The target is the mannose-specific EIIAB component of a Clostridium PTS system: MVGIIAISHGSYAKALINSVEMIHGKQKKIRTICLEGNNSIESLKEKIDRTIEELNVEEILILVDILGGTPYNAACLFMDRKNINVITGMNMPMIVEIIPYMVQDLDKISSLAEHFGQSGVVNIRERYNKAHENK

The starting binder is an antibody Fv, made of a VH and a VL chain: VH: QVQLVQSGAEVKKPGASVKVSCKASGYLSNDDVINWMRQAPGQGLEWMGWILVSKLVATYADKFQGRVTFTLDTSISTAYMELSRLRSDDTAVYYCARAINAPGTSRQLDIWGQGTLVTVSS VL: DVVMTQSPLSLPVTLGQPASISCRSSQSLVNPYGINALHWYLQKPGQSPQLLIYEASIRASGVPDRFSGSGSGTDFTLKISRVEAEDVGVYYCMQTVQPPYTFGQGTKLEIK

Folding the sequences together gives this model.
Amino acid sequence: MVGIIAISHGSYAKALINSVEMIHGKQKKIRTICLEGNNSIESLKEKIDRTIEELNVEEILILVDILGGTPYNAACLFMDRKNINVITGMNMPMIVEIIPYMVQDLDKISSLAEHFGQSGVVNIRERYNKAHENK
Amino acid sequence: QVQLVQSGAEVKKPGASVKVSCKASGYLSNDDVINWMRQAPGQGLEWMGWILVSKLVATYADKFQGRVTFTLDTSISTAYMELSRLRSDDTAVYYCARAINAPGTSRQLDIWGQGTLVTVSS
Amino acid sequence: DVVMTQSPLSLPVTLGQPASISCRSSQSLVNPYGINALHWYLQKPGQSPQLLIYEASIRASGVPDRFSGSGSGTDFTLKISRVEAEDVGVYYCMQTVQPPYTFGQGTKLEIK
Repeated sequence: MVGIIAISHGSYAKALINSVEMIHGKQKKIRTICLEGNNSIESLKEKIDRTIEELNVEEILILVDILGGTPYNAACLFMDRKNINVITGMNMPMIVEIIPYMVQDLDKISSLAEHFGQSGVVNIRERYNKAHENK
Repeated sequence: QVQLVQSGAEVKKPGASVKVSCKASGYLSNDDVINWMRQAPGQGLEWMGWILVSKLVATYADKFQGRVTFTLDTSISTAYMELSRLRSDDTAVYYCARAINAPGTSRQLDIWGQGTLVTVSS
Repeated sequence: DVVMTQSPLSLPVTLGQPASISCRSSQSLVNPYGINALHWYLQKPGQSPQLLIYEASIRASGVPDRFSGSGSGTDFTLKISRVEAEDVGVYYCMQTVQPPYTFGQGTKLEIK
């Protein structure tokens, strides 16, 4: 079982998971951490540690909003643990698609999260134009 | 496009392994998965799992977990299915088929290989 | 696992007459995007399966318009408005809403 911790600047993580739960229903093994004000990396690390304990799962996937921000930097402090991984650029298609795979191993769900987060972003003008070239 | 051409028929003894190849004649995109199915003589179709091209990560049906391995050689656009510890009830035609595995897609199998007969007999 | 049940399993039809095949699932096939992830394949004698209908109702490229699909949720139907000799084979429904992906038992269509 892989638990998910979604971490963001501001309320994005909570809003994102609320939207995902409109589709999938309530998710017992997903938690959110929303940075407010001037939280330090150290205080965020402590929140992450406590959330890992509360989840009580074998493996953790941490999802962060952007590469290089405070959520990212705090999450990376956990990369010395083999049972924890970090994926950046979290979005709705990423999370919607990986939920059925939370019963699998961390490496597999991490690869799928990366794939779905990227493949879920589509330039519809280009797709429309290509479809209408093949009359 | 893409055409899927599979390796030829195989005859194996119980306990052996078999490796079936599935070569794509066009490019496989990062959103493609190669699915594997089998069909025992006179029986229906059974899904075995898929391998995702972009990440080379595989998902297996529970029935085959531990006995089957999917791999992909991107340099020659060839997927492989290896089934170990063969039993007589593994005798079947094995198919590869492509789907697009991206958010918002329905993952239908739009292109199929011609099939590979694997016979397991003592 | 999602169980897929087809009926009939054997379907003899007179040339030029309509045919109808039912597929029922043990649970809803509506995926997270609101799409019915139910597909129909035809396996002609001695051939590999080929896609006929995807997403319950969309004809695959090159499939004649005498083939149509309908239904949603758990009950789906494939219809052939006028059966032709080339339509002989085994028809399968398949779900892709969740792994393991599963097929119906197949419906063998034959000309009387």

The site is mostly helical. It offers nonpolar and aromatic side chains, including I23, V96, Y101, L112, H115 and F116, interspersed with the charged E97, K108 and E114. Binder residues always carry the label VH or VL, and unlabelled residues belong to the target. Numbering runs sequentially along each chain and follows no antibody scheme.

Each candidate makes one swap in the incumbent, the best design so far, and is compared with it. However plausible they look, all structures and binding effects here are computed, not measured.

## Candidate 1: VH S54→F

VH S54, in CDR-H2, donates or accepts a hydrogen bond with H115. What happens when phenylalanine replaces this small polar residue?

Prediction: The candidate is predicted to bind far more tightly and becomes the incumbent. The hydrogen bond is gone, and the new ring lies against E114 and H115. Nearby, VH K55 loses its packing against S111 and E114, and VH V57 loses S111. A flat ring of this size probably covers the helix well enough to outweigh those losses.

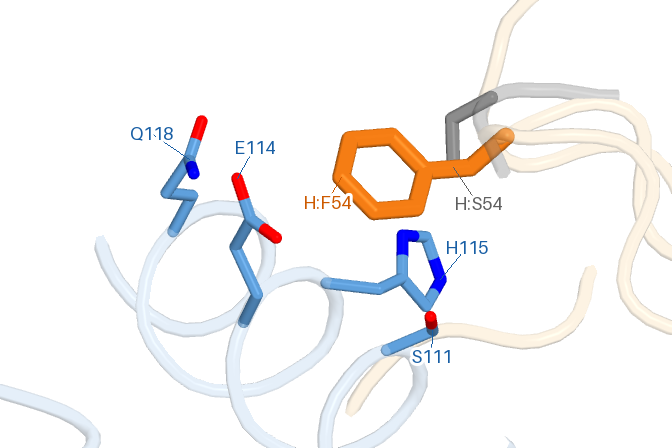
VH S54→F, with the old side chain in gray, the new one in orange, and target residues S111, E114, H115 and Q118 in blue. These views use one predicted model apiece and draw its polar contacts as dashes; some don't hold up in repeat predictions, and the text doesn't count them.

## Candidate 2: VH L52→E

VH L52, in the same loop, rests against H115. How does a negatively charged glutamate fare in its place?

Prediction: Predicted binding is much weaker, and the incumbent stays. The glutamate cannot be placed reliably, so its contacts are unknown. One plausible reading is that the swap removes nonpolar packing and puts a charge where water cannot easily reach it.

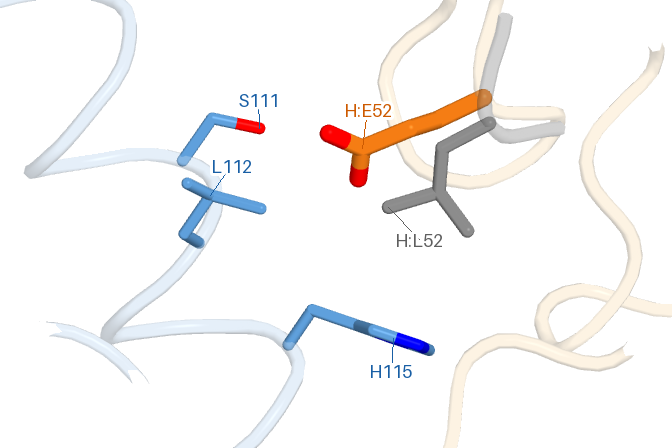
VH L52→E beside target residues S111, L112 and H115.

## Candidate 3: VL I58→N

VL I58, in CDR-L2, has no consistent contact with the target. Does exchanging it for polar asparagine matter?

Prediction: Predicted affinity is essentially unchanged, and the swap is not kept. Asparagine makes no lasting contact either, which suggests that the position lies outside the working interface.

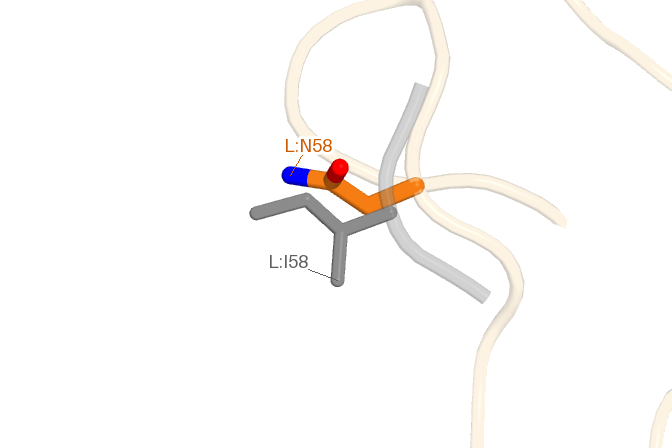
VL I58→N, with no target residue near enough to draw.

## Candidate 4: VL P99→E

In the incumbent, VL P99 of CDR-L3 sits against Y101. What follows when flexible, charged glutamate replaces the rigid proline?

Prediction: The modelled interface improves, and the swap is carried forward. VL E99 still lies against Y101 and also forms a hydrogen bond with it. Glutamate probably suits both parts of a tyrosine, since its methylene groups can meet the ring while its carboxylate can accept a bond from the hydroxyl.

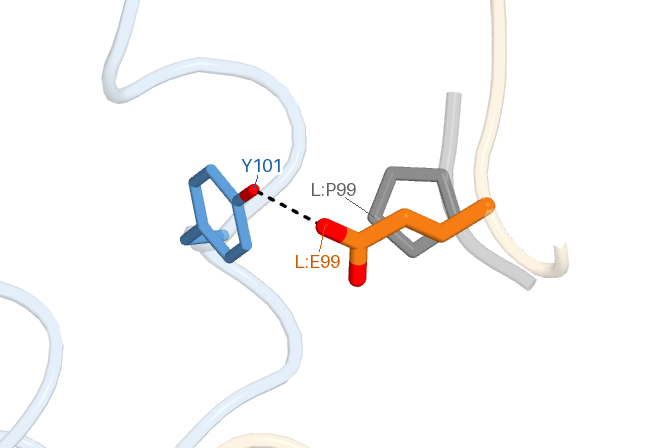
VL P99→E next to target residue Y101.

## Candidate 5: VH F54→L

The ring of VH F54 covers E114 and H115. What is the effect of leucine, which is also hydrophobic but branched?

Prediction: Predicted affinity falls sharply, so phenylalanine remains. Leucine only grazes H115, and a contact gained between VH W50 and L112 does not compensate. Hydrophobicity alone seems insufficient here, with the reach and flat face of the ring likely to matter.

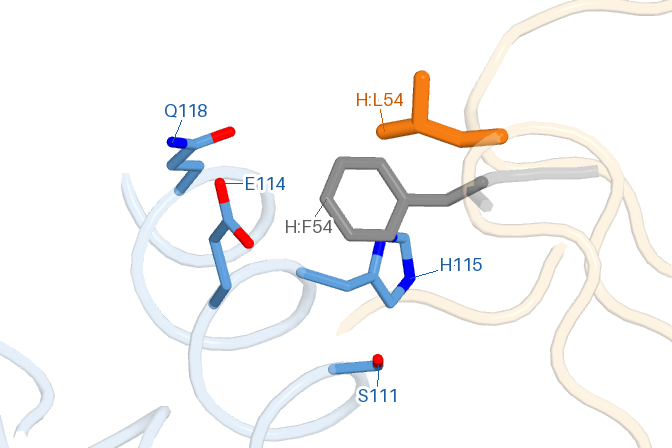
VH F54→L with target residues S111, E114, H115 and Q118.

## Candidate 6: VH D31→F

VH D31, in CDR-H1, makes only glancing contact with H115 and S119. What does a large aromatic side chain do here?

Prediction: This candidate is far inferior by the score and is set aside. The phenylalanine does settle against H115 and S119, so the contacts do not explain the result. Aspartate may support the loop's shape or be better suited to a partly exposed edge.

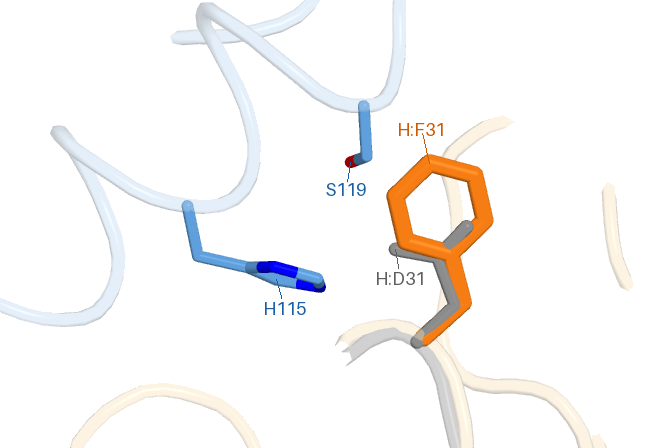
VH D31→F near target residues H115 and S119.

## Candidate 7: VL N31→D

VL N31, in CDR-L1, does not steadily touch the target. Aspartate has nearly the same shape, so what does its negative charge change?

Prediction: Predicted binding stays about level, and the incumbent is retained. VL D31 also lacks a regular partner on the target, so its charge is probably too remote to count for much.

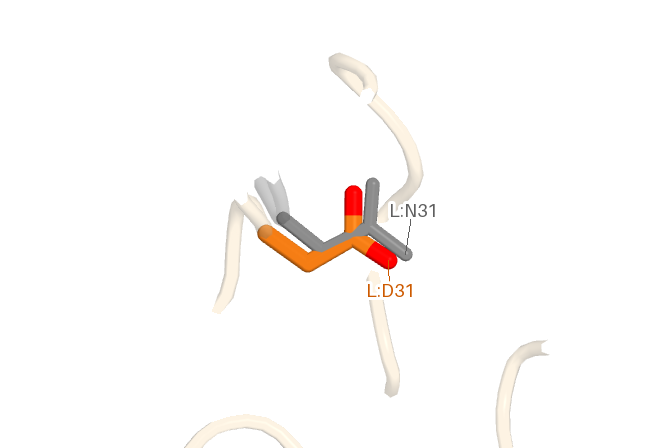
VL N31→D, with no target residue within drawing distance.

## Candidate 8: VH F54→W

VH F54 meets E114 and H115 with a single ring. How does the larger double ring of tryptophan compare?

Prediction: The candidate is predicted to bind more weakly and is dropped. Tryptophan keeps both contacts and adds a hydrogen bond to the backbone of S111, so the cost is not evident from its contacts. The bulkier ring may need a less comfortable fit against the helix.

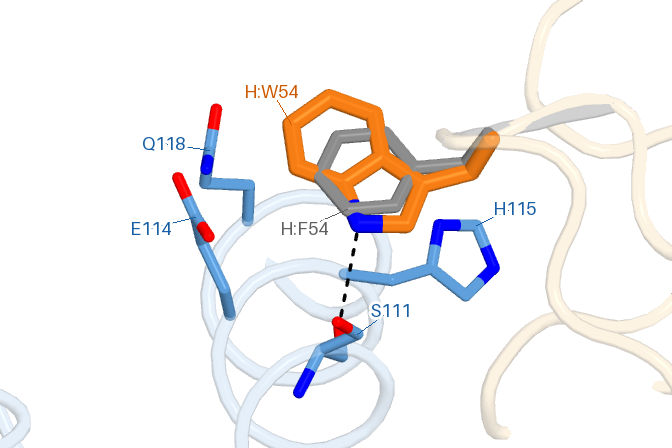
VH F54→W alongside target residues S111, E114, H115 and Q118.

## Candidate 9: VH P103→G

VH P103, in CDR-H3, nestles among P93, E97, F116, S119 and G120. What comes of swapping it for glycine?

Prediction: The modelled interface deteriorates, and proline stays. Glycine forms a backbone hydrogen bond to S119 but gives up all of the proline's packing. The ring probably fills this patch of the target and may also stiffen the loop, neither of which glycine can do.

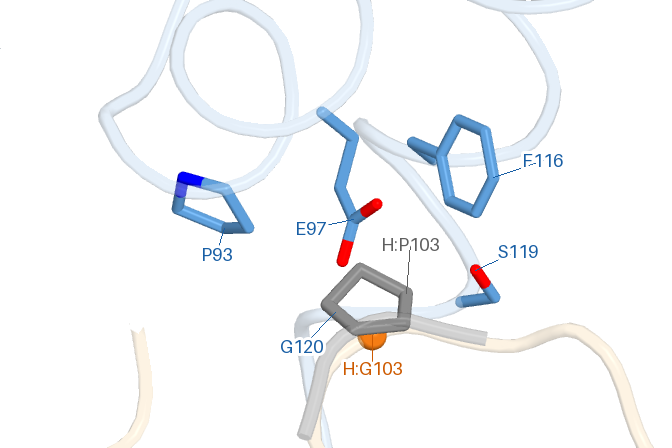
VH P103→G among target residues P93, E97, F116, S119 and G120.

## Candidate 10: VL Y33→F

VL Y33, in CDR-L1, leans on E97 and hydrogen-bonds to it. What happens if the ring stays but its hydroxyl goes?

Prediction: Predicted affinity falls steeply, and the incumbent keeps its tyrosine. Phenylalanine touches V96 and E97 but cannot make the hydrogen bond. That bond appears important, perhaps because a carboxylate covered by a ring needs a polar partner to replace the displaced water.

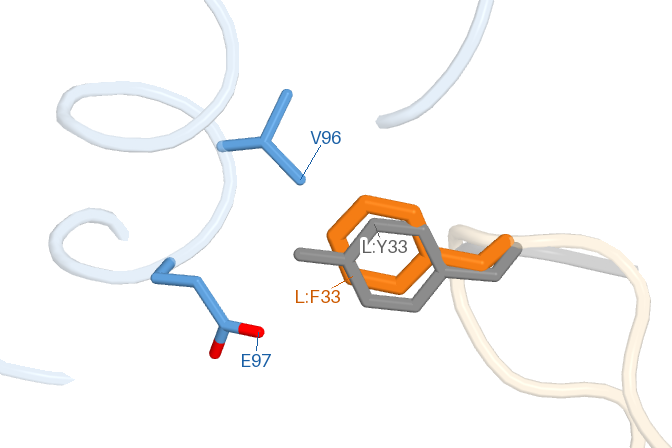
VL Y33→F beside target residues V96 and E97.

## Candidate 11: VL Y33→V

VL Y33 presents both a ring and a hydroxyl to E97. How does small, branched valine perform instead?

Prediction: By the score, the candidate is greatly inferior, and it is not adopted. The position of the valine is too uncertain to assign contacts. It has neither the reach nor the hydroxyl of tyrosine, which fits the inference that E97 needs a hydrogen-bond donor here.

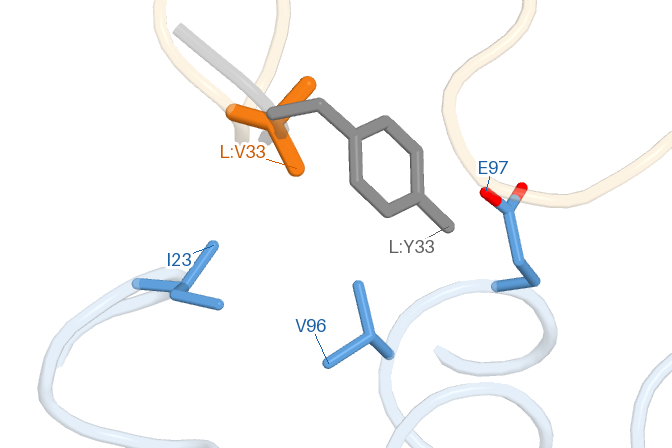
VL Y33→V with target residues I23, V96 and E97.

## Candidate 12: VH V57→L

VH V57, in CDR-H2, touches L112 in the incumbent. What does leucine, one carbon larger, bring?

Prediction: Predicted binding is weaker, so valine is retained. Leucine reaches K108 and S111 as well as L112. Elsewhere, VH T59 gains a hydrogen bond to K108 and VL P32 meets H24. These gains leave the outcome unexplained, although the extra bulk might nudge the binder into a less favorable position.

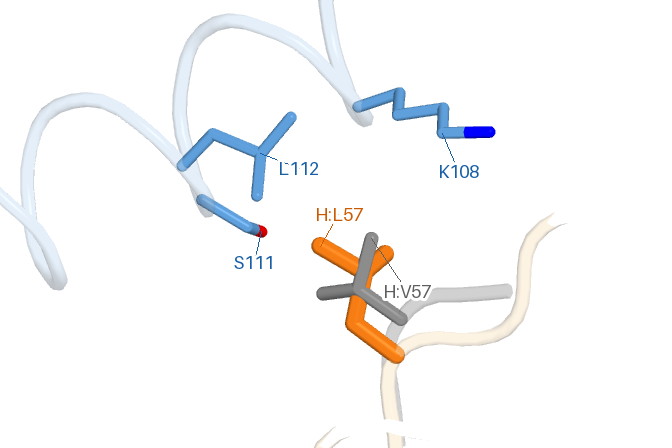
VH V57→L near target residues K108, S111 and L112.

## Candidate 13: VH N101→L

VH N101, in CDR-H3, bonds to H115 through its own backbone and rests on F116. Does a nonpolar side chain of similar size make a difference?

Prediction: The two designs are about equal by the score, and the incumbent stands. Leucine preserves both interactions. This tolerance probably arises because the hydrogen bond uses the main chain and either side chain can lie against F116.

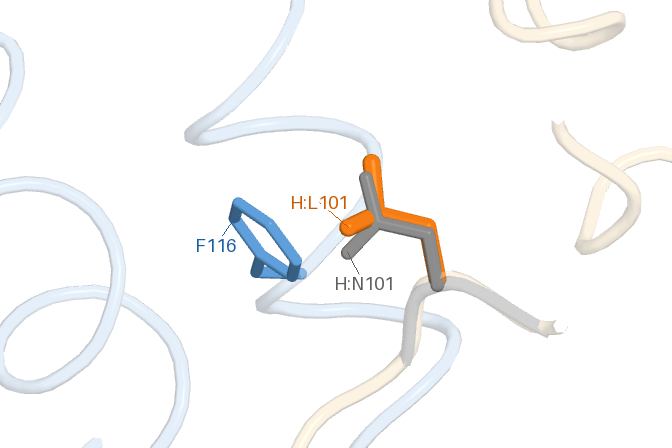
VH N101→L next to target residue F116.

## Candidate 14: VH V33→T

VH V33, in CDR-H1, makes no persistent contact with the target. What results when threonine replaces one of its methyl groups with a hydroxyl?

Prediction: Predicted affinity rises, making this candidate the incumbent. VH T33 has no persistent target contact either, so direct contacts cannot account for the gain. The hydroxyl might help to organize the neighboring loops, but that is conjecture.

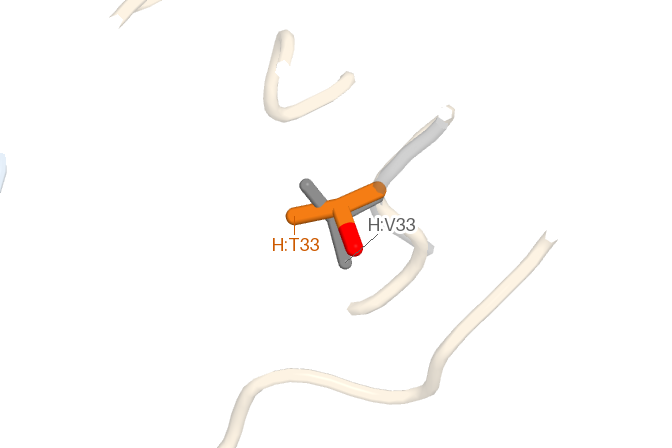
VH V33→T, with no target residue close enough to show.

## Candidate 15: VH F54→S

VH F54 still lies against E114 and H115. With VL E99 and VH T33 now present, how does the starting serine compare?

Prediction: With serine, the design is predicted to bind more weakly, and phenylalanine stays. The hydrogen bond to H115 returns, VH K55 touches S111, and VH V57 touches K108 and S111, while VL P32 loses V96. As in the first candidate, the ring's packing appears to be worth more than the contacts that come with serine.

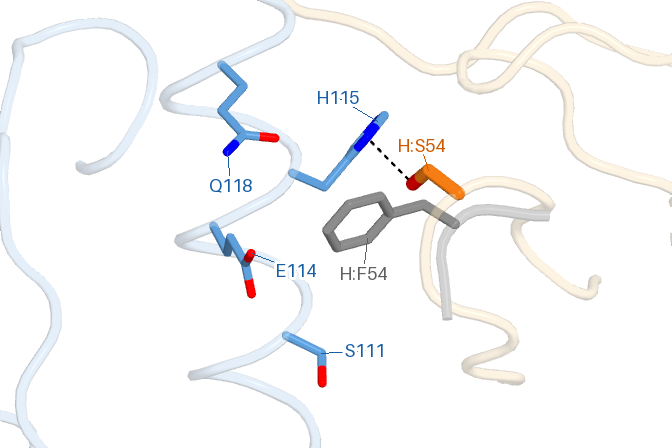
VH F54→S beside target residues S111, E114, H115 and Q118.

## Candidate 16: VL E99→P

VL E99 both touches Y101 and hydrogen-bonds to it. What does a return to the starting proline do in this incumbent?

Prediction: The modelled interface deteriorates, so glutamate is kept. Proline still contacts Y101, and VH W50 now does too, but the hydrogen bond is lost. Swaps in both directions therefore suggest that Y101 is better served when its packing partner is also polar.

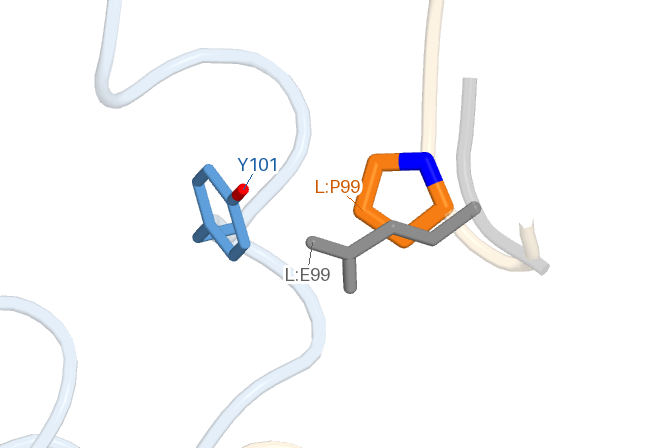
VL E99→P with target residue Y101.

## The resulting design

The best design overall is candidate 14, which carries VH S54→F / VL P99→E / VH V33→T. Its predicted binding is far stronger than that of the starting binder, and its interface is modelled with confidence.

Its sequence is: VH: QVQLVQSGAEVKKPGASVKVSCKASGYLSNDDTINWMRQAPGQGLEWMGWILVFKLVATYADKFQGRVTFTLDTSISTAYMELSRLRSDDTAVYYCARAINAPGTSRQLDIWGQGTLVTVSS VL: DVVMTQSPLSLPVTLGQPASISCRSSQSLVNPYGINALHWYLQKPGQSPQLLIYEASIRASGVPDRFSGSGSGTDFTLKISRVEAEDVGVYYCMQTVQEPYTFGQGTKLEIK

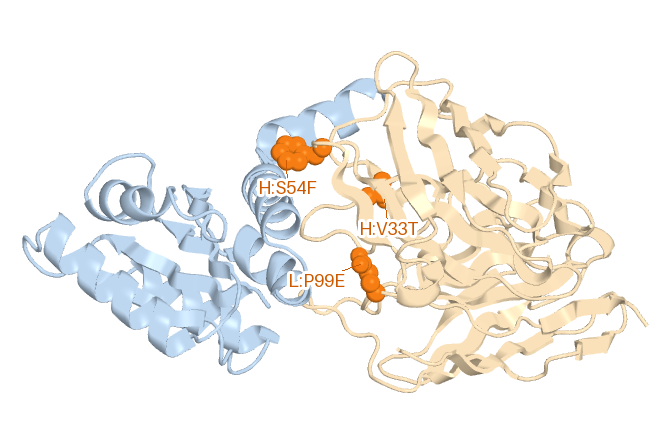
The whole final complex, with the target in pale blue, the binder in pale orange, and the side chains that differ from the start as orange spheres.

## What this target wants

Around E114 and H115, the predictions favor phenylalanine at VH 54 over serine, leucine or tryptophan, and nonpolar leucine over glutamate at VH 52. Compact valine at VH 57 is preferred beside L112. Around E97, they favor the hydroxyl-bearing ring of VL Y33 and the snug proline at VH 103. At Y101, they favor glutamate at VL 99, which both packs and hydrogen-bonds. Threonine is preferred at VH 33 for reasons the contacts do not reveal.

The final model also has salt bridges from VH K55 to E114 and VH R107 to E97, a hydrogen bond from the VH A58 backbone to K108, and VL P32 against I23 and V96, though no swap tests these. VH 101, VL 31 and VL 58 each tolerate the one alternative tried.

The predictions argue against a negative charge at VH 52, removing the hydroxyl at VL 33 or the ring at VH 103, and adding bulk at VH 31 or VH 57. Extra contacts alone are a poor guide on this surface, where the favored side chains appear to be those that match their patch in size, shape and polarity.